Q: The target is a bacterial nucleoside 2-deoxyribosyltransferase.

Target sequence: MAKIYVASSWRNQHQPQVVSFLREQGHEVYDFRHPAGKTGFQWSQIDEDWENWSTDQYRAALEHPIAQAGFKSDFDAMQWADVCVLVLPCGRSAHSEAGWMKGAGKKVIVYQIWEEEPELMYKLFDGVCSMGVGLQMFLAEFDKEKNNV

Starting binder: HKFTELEFIRALVNLFDRVMSLLVNKAGLSRREAMQYLAERGVKIAKSIDEAIRAIEALLDLAEDNKDKLSDEDRERLEEFKEEFEDILERR

The predicted pose of the binder on its target:
């Protein structure tokens, strides 16, 4: 059993299946779409016109209580988890989360279902796989490392 | 000699990746085309050992269907992958 932060995109239609799969394997999983069973952060919660924001409006929005609460929810989960599963395709936010977690000494697995260009910086991470059993393999290896002295 | 379950899964994952590489880098398929082929056969995610086995079988079939696009050297590599797959299965 591991504590897992799943990093992905709201637009990734396969992310819910990955969350379900990991939970069926007995892992505790943070799902950014449903933190503690609630709806996750979206900019529209601050302003429906968020897509038209200037840079100054964007900077101000980062200080908004709703944005601060959403950030805290995700960041607390990133600190809580031992493993990040980065589910491709995804964007800057998910990659930033994975990068921070690796820098904090946590394990990061890249899970890619669709065609993706090679990415050199994934060399920072602990595994890249294309199969669900590949996630099981890396998680079992991480658990074995923790138990070997 | 028999594999542990973890060794078996590792062997399957490694073989899957190398067959996929042959298809994409030598047979001219996109990864998307290959993954779509797997999705049509219900094994895209391969959530179990049995699904992983079926996924590799499907990729090998796809490679065989495209062997005309492979050099003689790469056709020999495809046959080596088939032999390796059978060896892995025998060690389960």
């Amino acid at each position: 059993m591991a504590k897992i932060y799943v990093a992905s995109s709201w637009r990734n239609q396969h992310q819910p299946q990955v969350v379900s799969f990991l939970r069926e394997q007995g892992h505790e999983v943070y799902d950014f779409r449903h933190p503690a069973g609630k709806t996750g952060f979206q900019w529209s919660q601050i302003d429906e016109d968020w897509e038209n924001w200037s840079t100054d409006q964007y900077r101000a929005a980062l200080e908004h209580p709703i944005a601060q609460a959403g950030f805290k929810s995700d960041f607390d989960a990133m600190q809580w988890a031992d493993v990040c599963v980065l589910v491709l395709p995804c964007g800057r936010s998910a990659h930033s989360e994975a990068g921070w977690m690796k820098g904090a000494g946590k394990k990061v697995i890249v899970y890619q279902i669709w065609e993706e260009e090679p990415e050199l910086m994934y060399k920072l991470f602990d595994g890249v796989c294309s199969m669900g059993v590949g996630l099981q393999m890396f998680l079992a290896e991480f658990d074995k490392e923790k138990n070997n002295v | 000699h028999k594999f542990t379950e973890l060794e078996f899964i590792r062997a399957l994952v490694n073989l899957f990746d190398r067959v996929m590489s042959l298809l994409v880098n030598k047979a001219g398929l996109s990864r998307r085309e290959a993954m779509q082929y797997l999705a049509e056969r219900g094994v895209k995610i391969a959530k179990s050992i049995d699904e992983a086995i079926r996924a590799i079988e499907a990729l090998l079939d796809l490679a065989e269907d495209n062997k005309d696009k492979l050099s003689d050297e790469d056709r020999e590599r495809l046959e080596e992958f088939k032999e390796e797959f059978e060896d892995i299965l025998e060690r389960r």

A: Every structure and outcome discussed here is computed rather than measured.

Q: Binder R31, in helix 2, lies against target E115 and hydrogen-bonds to target S130. What does R31→F do?

A: It probably ranks worse, and the starting design remains the current lead. The variant cannot be placed reliably on the target. Phenylalanine gives up the hydrogen bond and the positive charge near E115, apparently without compensation in this design.

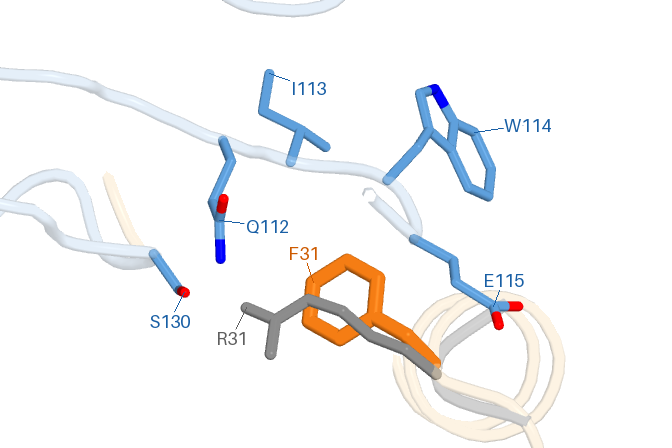
R31→F laid onto the earlier design's pose near target I113, W114, E115 and S130, with the old side chain gray, the new one orange and target residues blue. Throughout, dashed lines are the polar contacts of just the one model drawn; a bond that most other predictions lack is treated as absent in the text.

Q: Binder A52, in helix 3, grazes target M131 and V133. What about A52→P?

A: That is a poorer predicted binder, with no dependable pose. Proline lacks the amide hydrogen that helices use for hydrogen bonding, so it may distort helix 3.

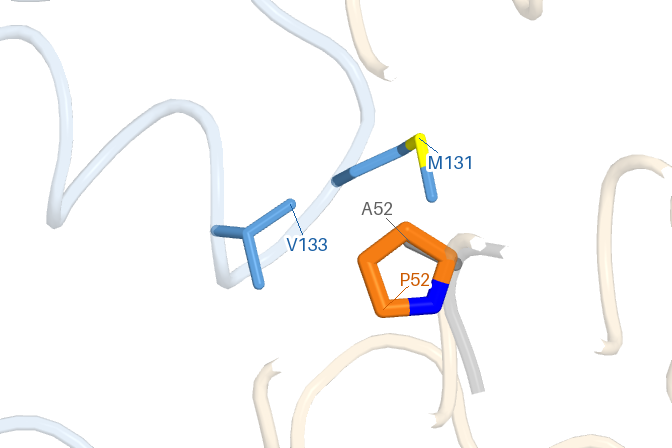
A52→P beside target M131 and V133.

Q: Further along that helix, A55 just brushes target M131. How does A55→P fare?

A: It ranks worse, and its placement is uncertain. With so little contact to lose, a disturbed helix is the likelier cause.

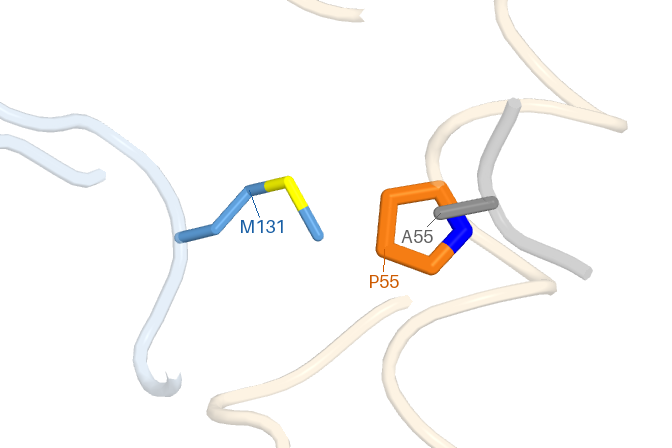
A55→P beside target M131.

Q: Next come D17→E, I45→H and K47→F together. Binder D17, in helix 1, grazes target S130. In the loop after helix 2, I45 makes a backbone hydrogen bond with target G132, and K47 rests on target F21.

A: This is a far better predicted binder and becomes the current lead. E17 hydrogen-bonds to target S130, while binder R31 loses its bond there. H45 keeps the backbone bond, nestles against target H14, Y111 and I113, and hydrogen-bonds to Q17 and Y111. F47 covers target Q17, V18, F21 and G132, and binder A52 settles against target V133. Histidine plausibly suits a partly polar, aromatic site and phenylalanine a greasier one, but no edit can be credited alone.

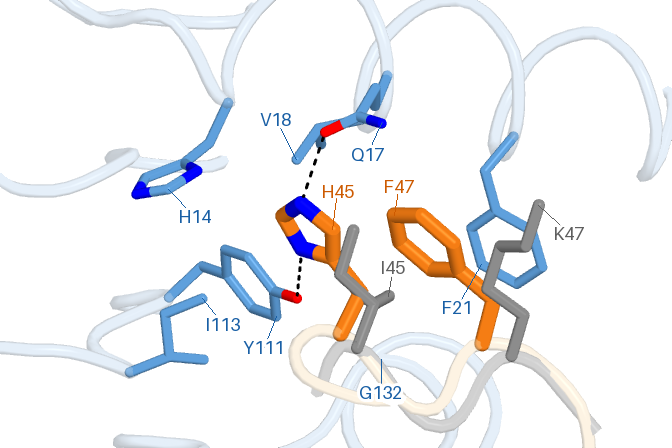
I45→H and K47→F among target H14, Q17, V18, F21, Y111, I113 and G132.

Q: Binder S30, in the loop before helix 2, has no lasting target contact, while A52 now sits against target V133. What of S30→R with A52→F?

A: The pair ranks far worse, and no convincing complex emerges. A phenyl ring may be too large for the space beside V133, though the arginine could also contribute.

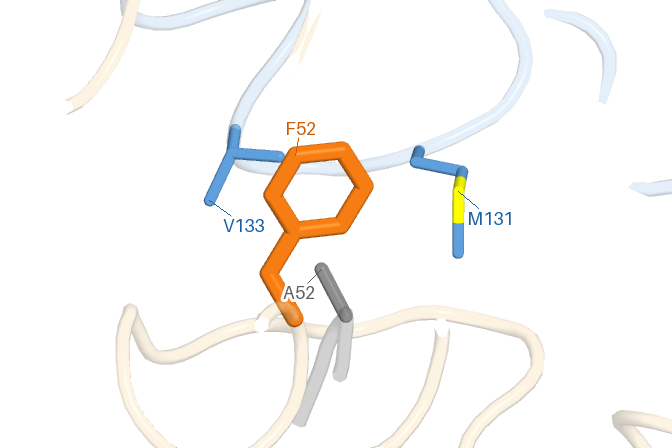
A52→F beside target M131 and V133.

Q: And R31→E, A46→L and S48→A? Binder R31 touches target E115 and hydrogen-bonds to the backbone of target I113. In the loop, A46 rests on target M131 and bonds backbone to backbone with V133, which binder S48 only skims.

A: The result is a far poorer predicted binder whose pose is unresolved. Glutamate could repel E115, leucine could crowd the backbone pairing, and alanine removes a hydroxyl that may cap helix 3. Their effects cannot be separated.

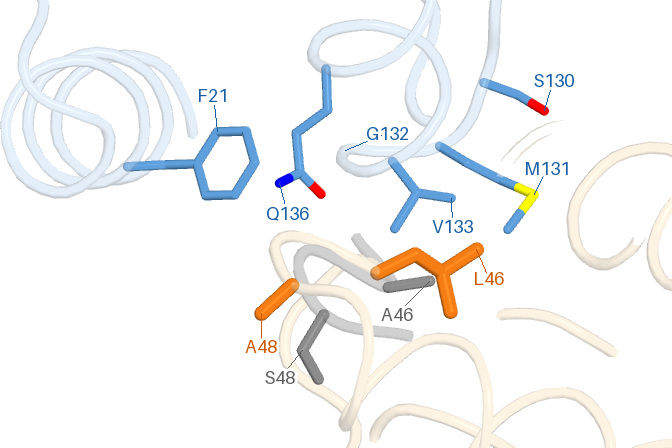
A46→L and S48→A near target M131, G132 and V133.

Q: Another variant combines A46→L with F16→L and M35→R. Binder F16, in helix 1, contacts target M131, as A46 does, and M35, in helix 2, lies against target I113 and W114.

A: It ranks far worse, without a trustworthy pose. All three edits alter hydrophobic contacts, by adding bulk, removing a ring or introducing charge, and any of them might be responsible.

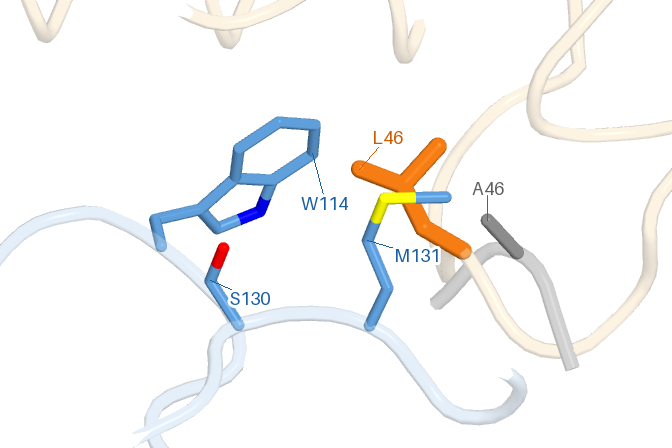
A46→L near target W114, S130 and M131.

Q: In helix 2, R32 grazes target W114, and M35 touches both I113 and W114 of the target. What follows from R32→Q with M35→L?

A: Predicted binding is poorer. Q32 lies against W114, and its backbone hydrogen-bonds to target E115. L35 keeps W114 but loses I113, and binder A52 slips off target V133. Leucine's shorter reach may matter, although it is not tested alone.

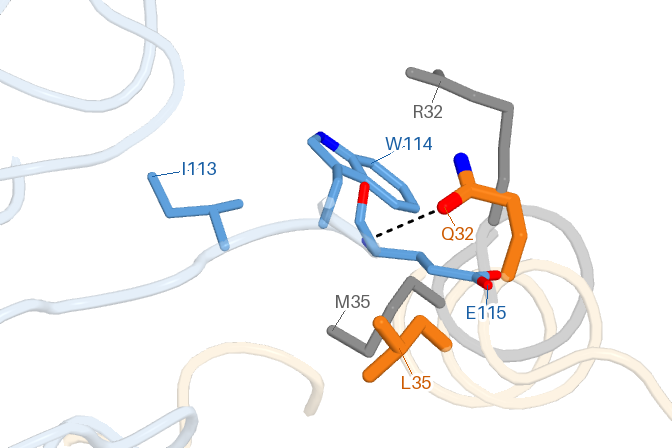
M35→L and R32→Q beside target I113, W114 and E115.

Q: Binder K44, in the loop after helix 2, leans on target H14. What does K44→R bring?

A: A better predicted binder, which takes over as the current lead. R44 rests against target I113 and hydrogen-bonds to the target backbone at Q112, I113 and S130. Binder R31 regains its bond to S130, and H45 switches a hydrogen bond from target Q17 to H14. Binder M35 and A52 lose touch with target I113 and V133, respectively. The gain may come from position 44 engaging the target loop around I113.

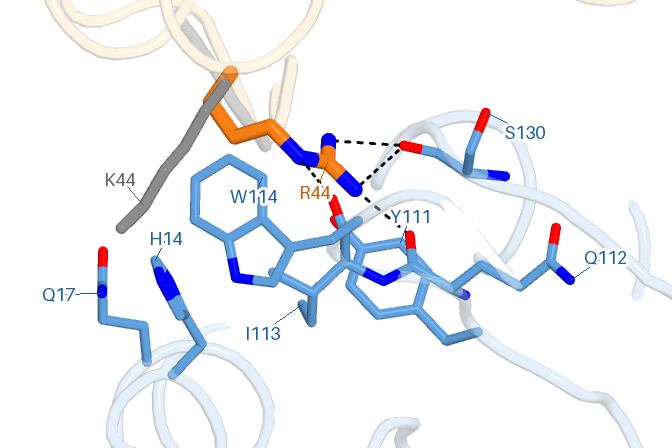
K44→R among target H14, Q112, I113, W114 and S130.

Q: Binder R10, in helix 1, touches target M137 and forms a salt bridge with E141. Binder H45 contacts and hydrogen-bonds to target H14 and Y111, and pairs with the G132 backbone. How do R10→F and H45→T fare?

A: Together they rank far worse, leaving the binder's position in doubt. Phenylalanine cannot form the salt bridge, and threonine is probably too short to replace the histidine ring. Either loss could explain it.

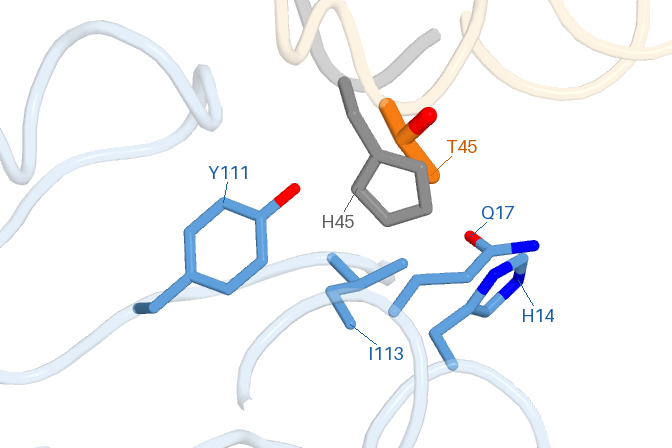
H45→T near target H14, Q17, Y111 and I113.

Q: What about R44→M, given that binder R44 lies against target I113 and bonds to the target backbone at Q112, I113 and S130?

A: It ranks about the same, so the current lead keeps arginine. M44 trades those hydrogen bonds for close contact with target H14, I113 and W114. Binder R31 now bonds to the I113 backbone, M35 returns to I113, and A52 returns to target V133. Nonpolar contact seems able to replace the polar bonds, and both arginine and methionine reach I113, which lysine does not.

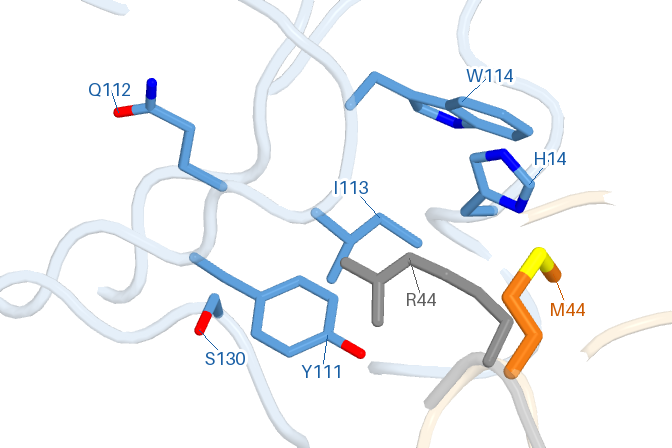
R44→M among target H14, Q112, I113, W114 and S130.

Q: Suppose R44→M comes with R31→F. In the current lead, R44 has those backbone bonds, while R31 touches target E115 and hydrogen-bonds to target S130.

A: This combination ranks better and is the new current lead. F31 spreads over target I113, W114 and E115, M44 contacts I113 and W114, and binder M35 regains I113. Binder E17 loses its bond to S130. Since R44→M alone is neutral, F31 appears to supply the gain, perhaps by completing a hydrophobic cluster. The same edit probably hurts the starting design, so its value seems to depend on its neighbours.

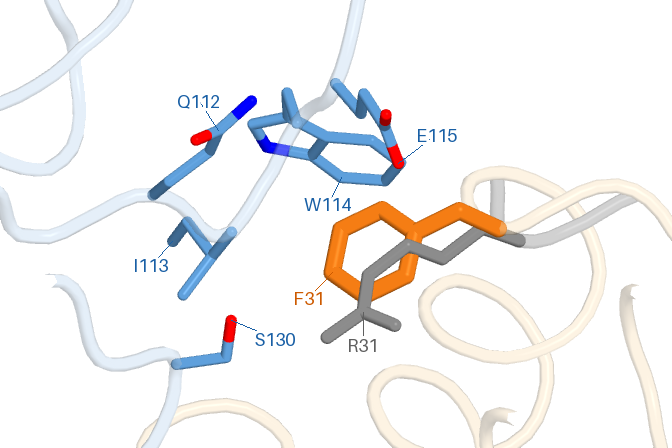
R31→F beside target Q112, I113, W114, E115 and S130.

Q: Binder A34, in helix 2, makes no consistent contact with the target. Does A34→V matter?

A: It gives a poorer predicted binder. V34 stays clear of the target too, so the contacts offer no explanation. Valine's branched side chain may suit the helix less well.

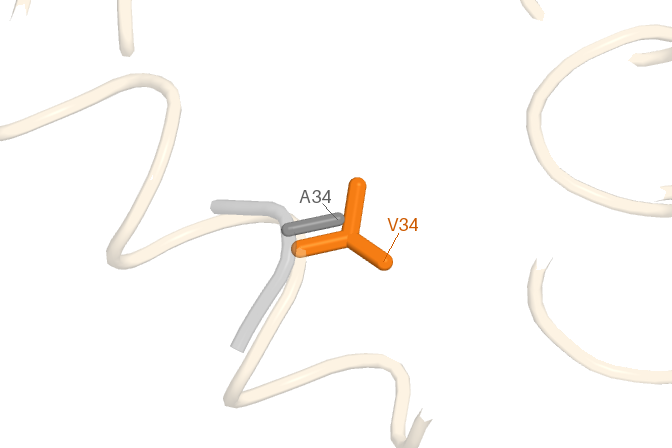
A34→V, with no target residue close enough to be drawn.

Q: What happens with A46→M, F47→M and A52→M? Binder A46 touches target M131 and pairs with the backbone of G132 and V133. Binder F47 covers target Q17, F21 and G132, and A52 skims target M131 and V133.

A: The variant ranks far worse and has no reliable docked arrangement. Two small residues grow while a flat ring becomes a flexible chain, so crowding, lost aromatic contact or both may be involved.

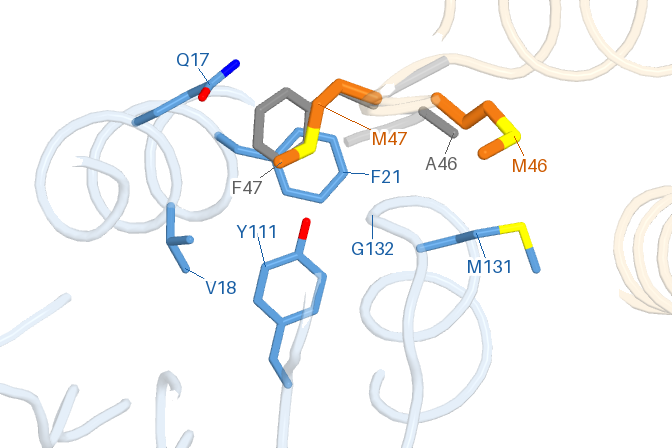
F47→M and A46→M near target Q17, F21, M131 and G132.

Q: And F16→L by itself, where the binder's ring lies against target M131?

A: That single edit makes a far poorer predicted binder, with no well-defined pose. Leucine is also hydrophobic, so the ring's size and shape seem to matter, either against M131 or within the binder's core. This edit might also suffice to explain the earlier drop alongside M35→R and A46→L.

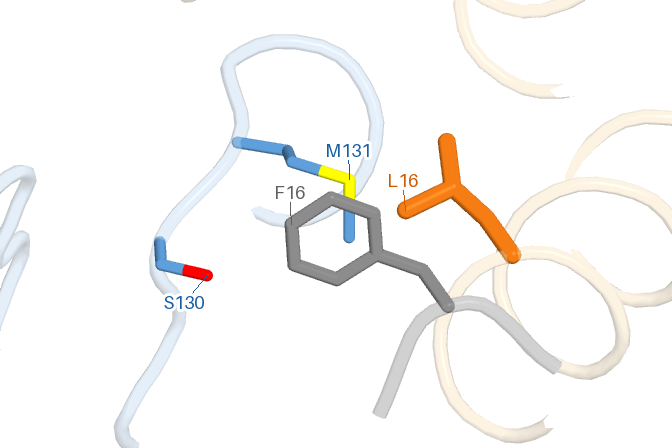
F16→L beside target S130 and M131.

Q: How about A34→V with D72→E, in helix 4? Neither binder residue has a persistent target contact.

A: The pair ranks worse, and neither new side chain engages the target. The contacts leave this unexplained, but it matches A34→V alone, with no sign of rescue by glutamate.

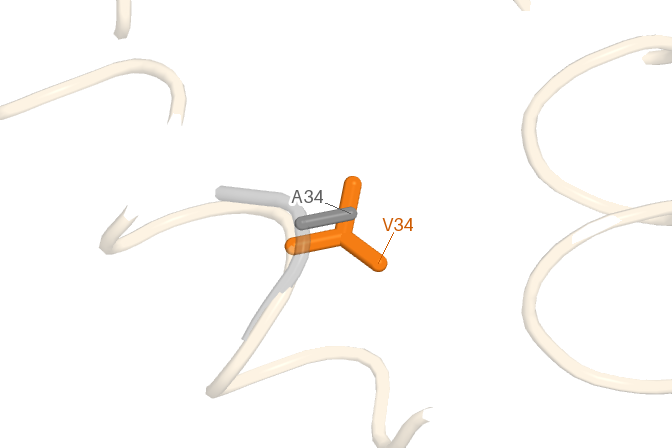
A34→V, with no target residue near enough to show.

Q: Consider V13→L, A46→D and I49→E. Binder V13, in helix 1, contacts target M131 and M137. A46 holds its place on M131 and the G132 and V133 backbone, and I49, in helix 3, brushes target V133.

A: Predicted binding is far poorer, and the complex is uncertain. Two negative charges arrive beside a hydrophobic surface, where shedding water is costly, and leucine may crowd the methionines. No single cause is isolated.

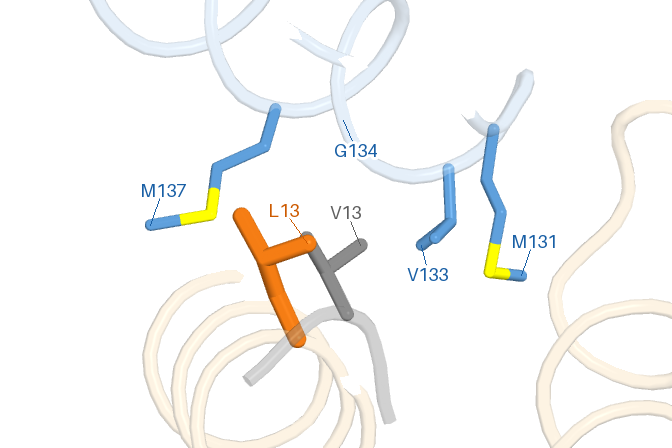
V13→L near target M131, V133, G134 and M137.

Q: What about I9→F, F47→H and A55→N? Binder I9, in helix 1, rests on target V133, F47 covers target Q17, F21 and G132, and A55 grazes target M131.

A: This ranks far worse, with no credible placement, and the current lead stands. Extra bulk at position 9 or greater polarity at 47 and 55 could each spoil the hydrophobic fit.

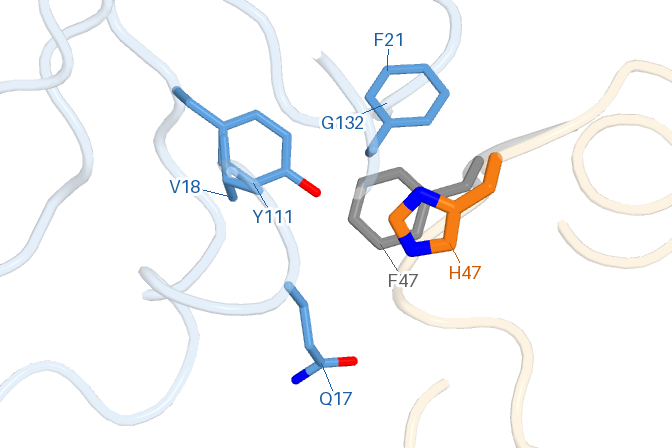
F47→H laid onto the earlier design's pose near target Q17, V18, F21, Y111 and G132.

Q: Which design is best overall?

A: The one carrying D17→E, R31→F, K44→M, I45→H and K47→F. It ranks far better than the start, and its interface is predicted with confidence.

Final binder: HKFTELEFIRALVNLFERVMSLLVNKAGLSFREAMQYLAERGVMHAFSIDEAIRAIEALLDLAEDNKDKLSDEDRERLEEFKEEFEDILERR

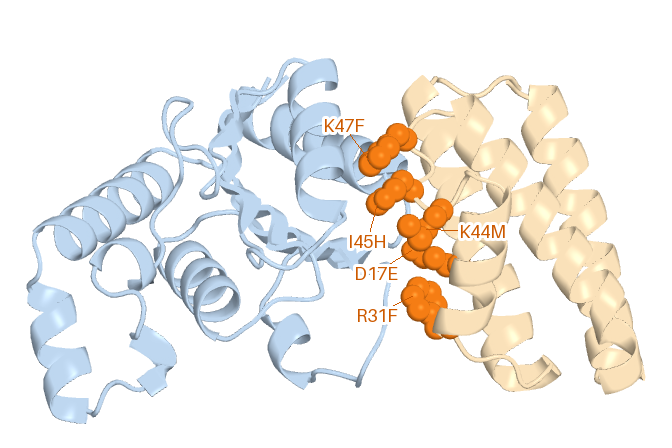
The whole final complex, with the target pale blue, the binder pale orange and side chains that differ from the start as orange spheres.

Q: What does this target want from a binder?

A: The predictions favor a largely hydrophobic face around a loop that pairs with the target's backbone. In that loop, binder H45 and A46 make backbone hydrogen bonds with target G132, and A46 also with V133. Position 45 suits a polar ring against target H14 and Y111, and position 47 a phenyl ring against target F21, though these two improve the design only as part of a joint change.

On helix 1, binder L6, I9, V13 and F16 cover the patch formed by target M131, V133, M137 and A140, with the clearest evidence for keeping F16. Binder R10 adds a salt bridge to target E141. Around target I113 and W114, the models prefer F31 together with M44, supported by M35 and R32.

The predictions argue against proline in helix 3, valine at 34 and leucine at 16. Less certainly, since these edits only appear in combinations, they disfavor bulk at 46 or 52, negative charge near target M131 and V133, and replacing binder R10, H45 or F47.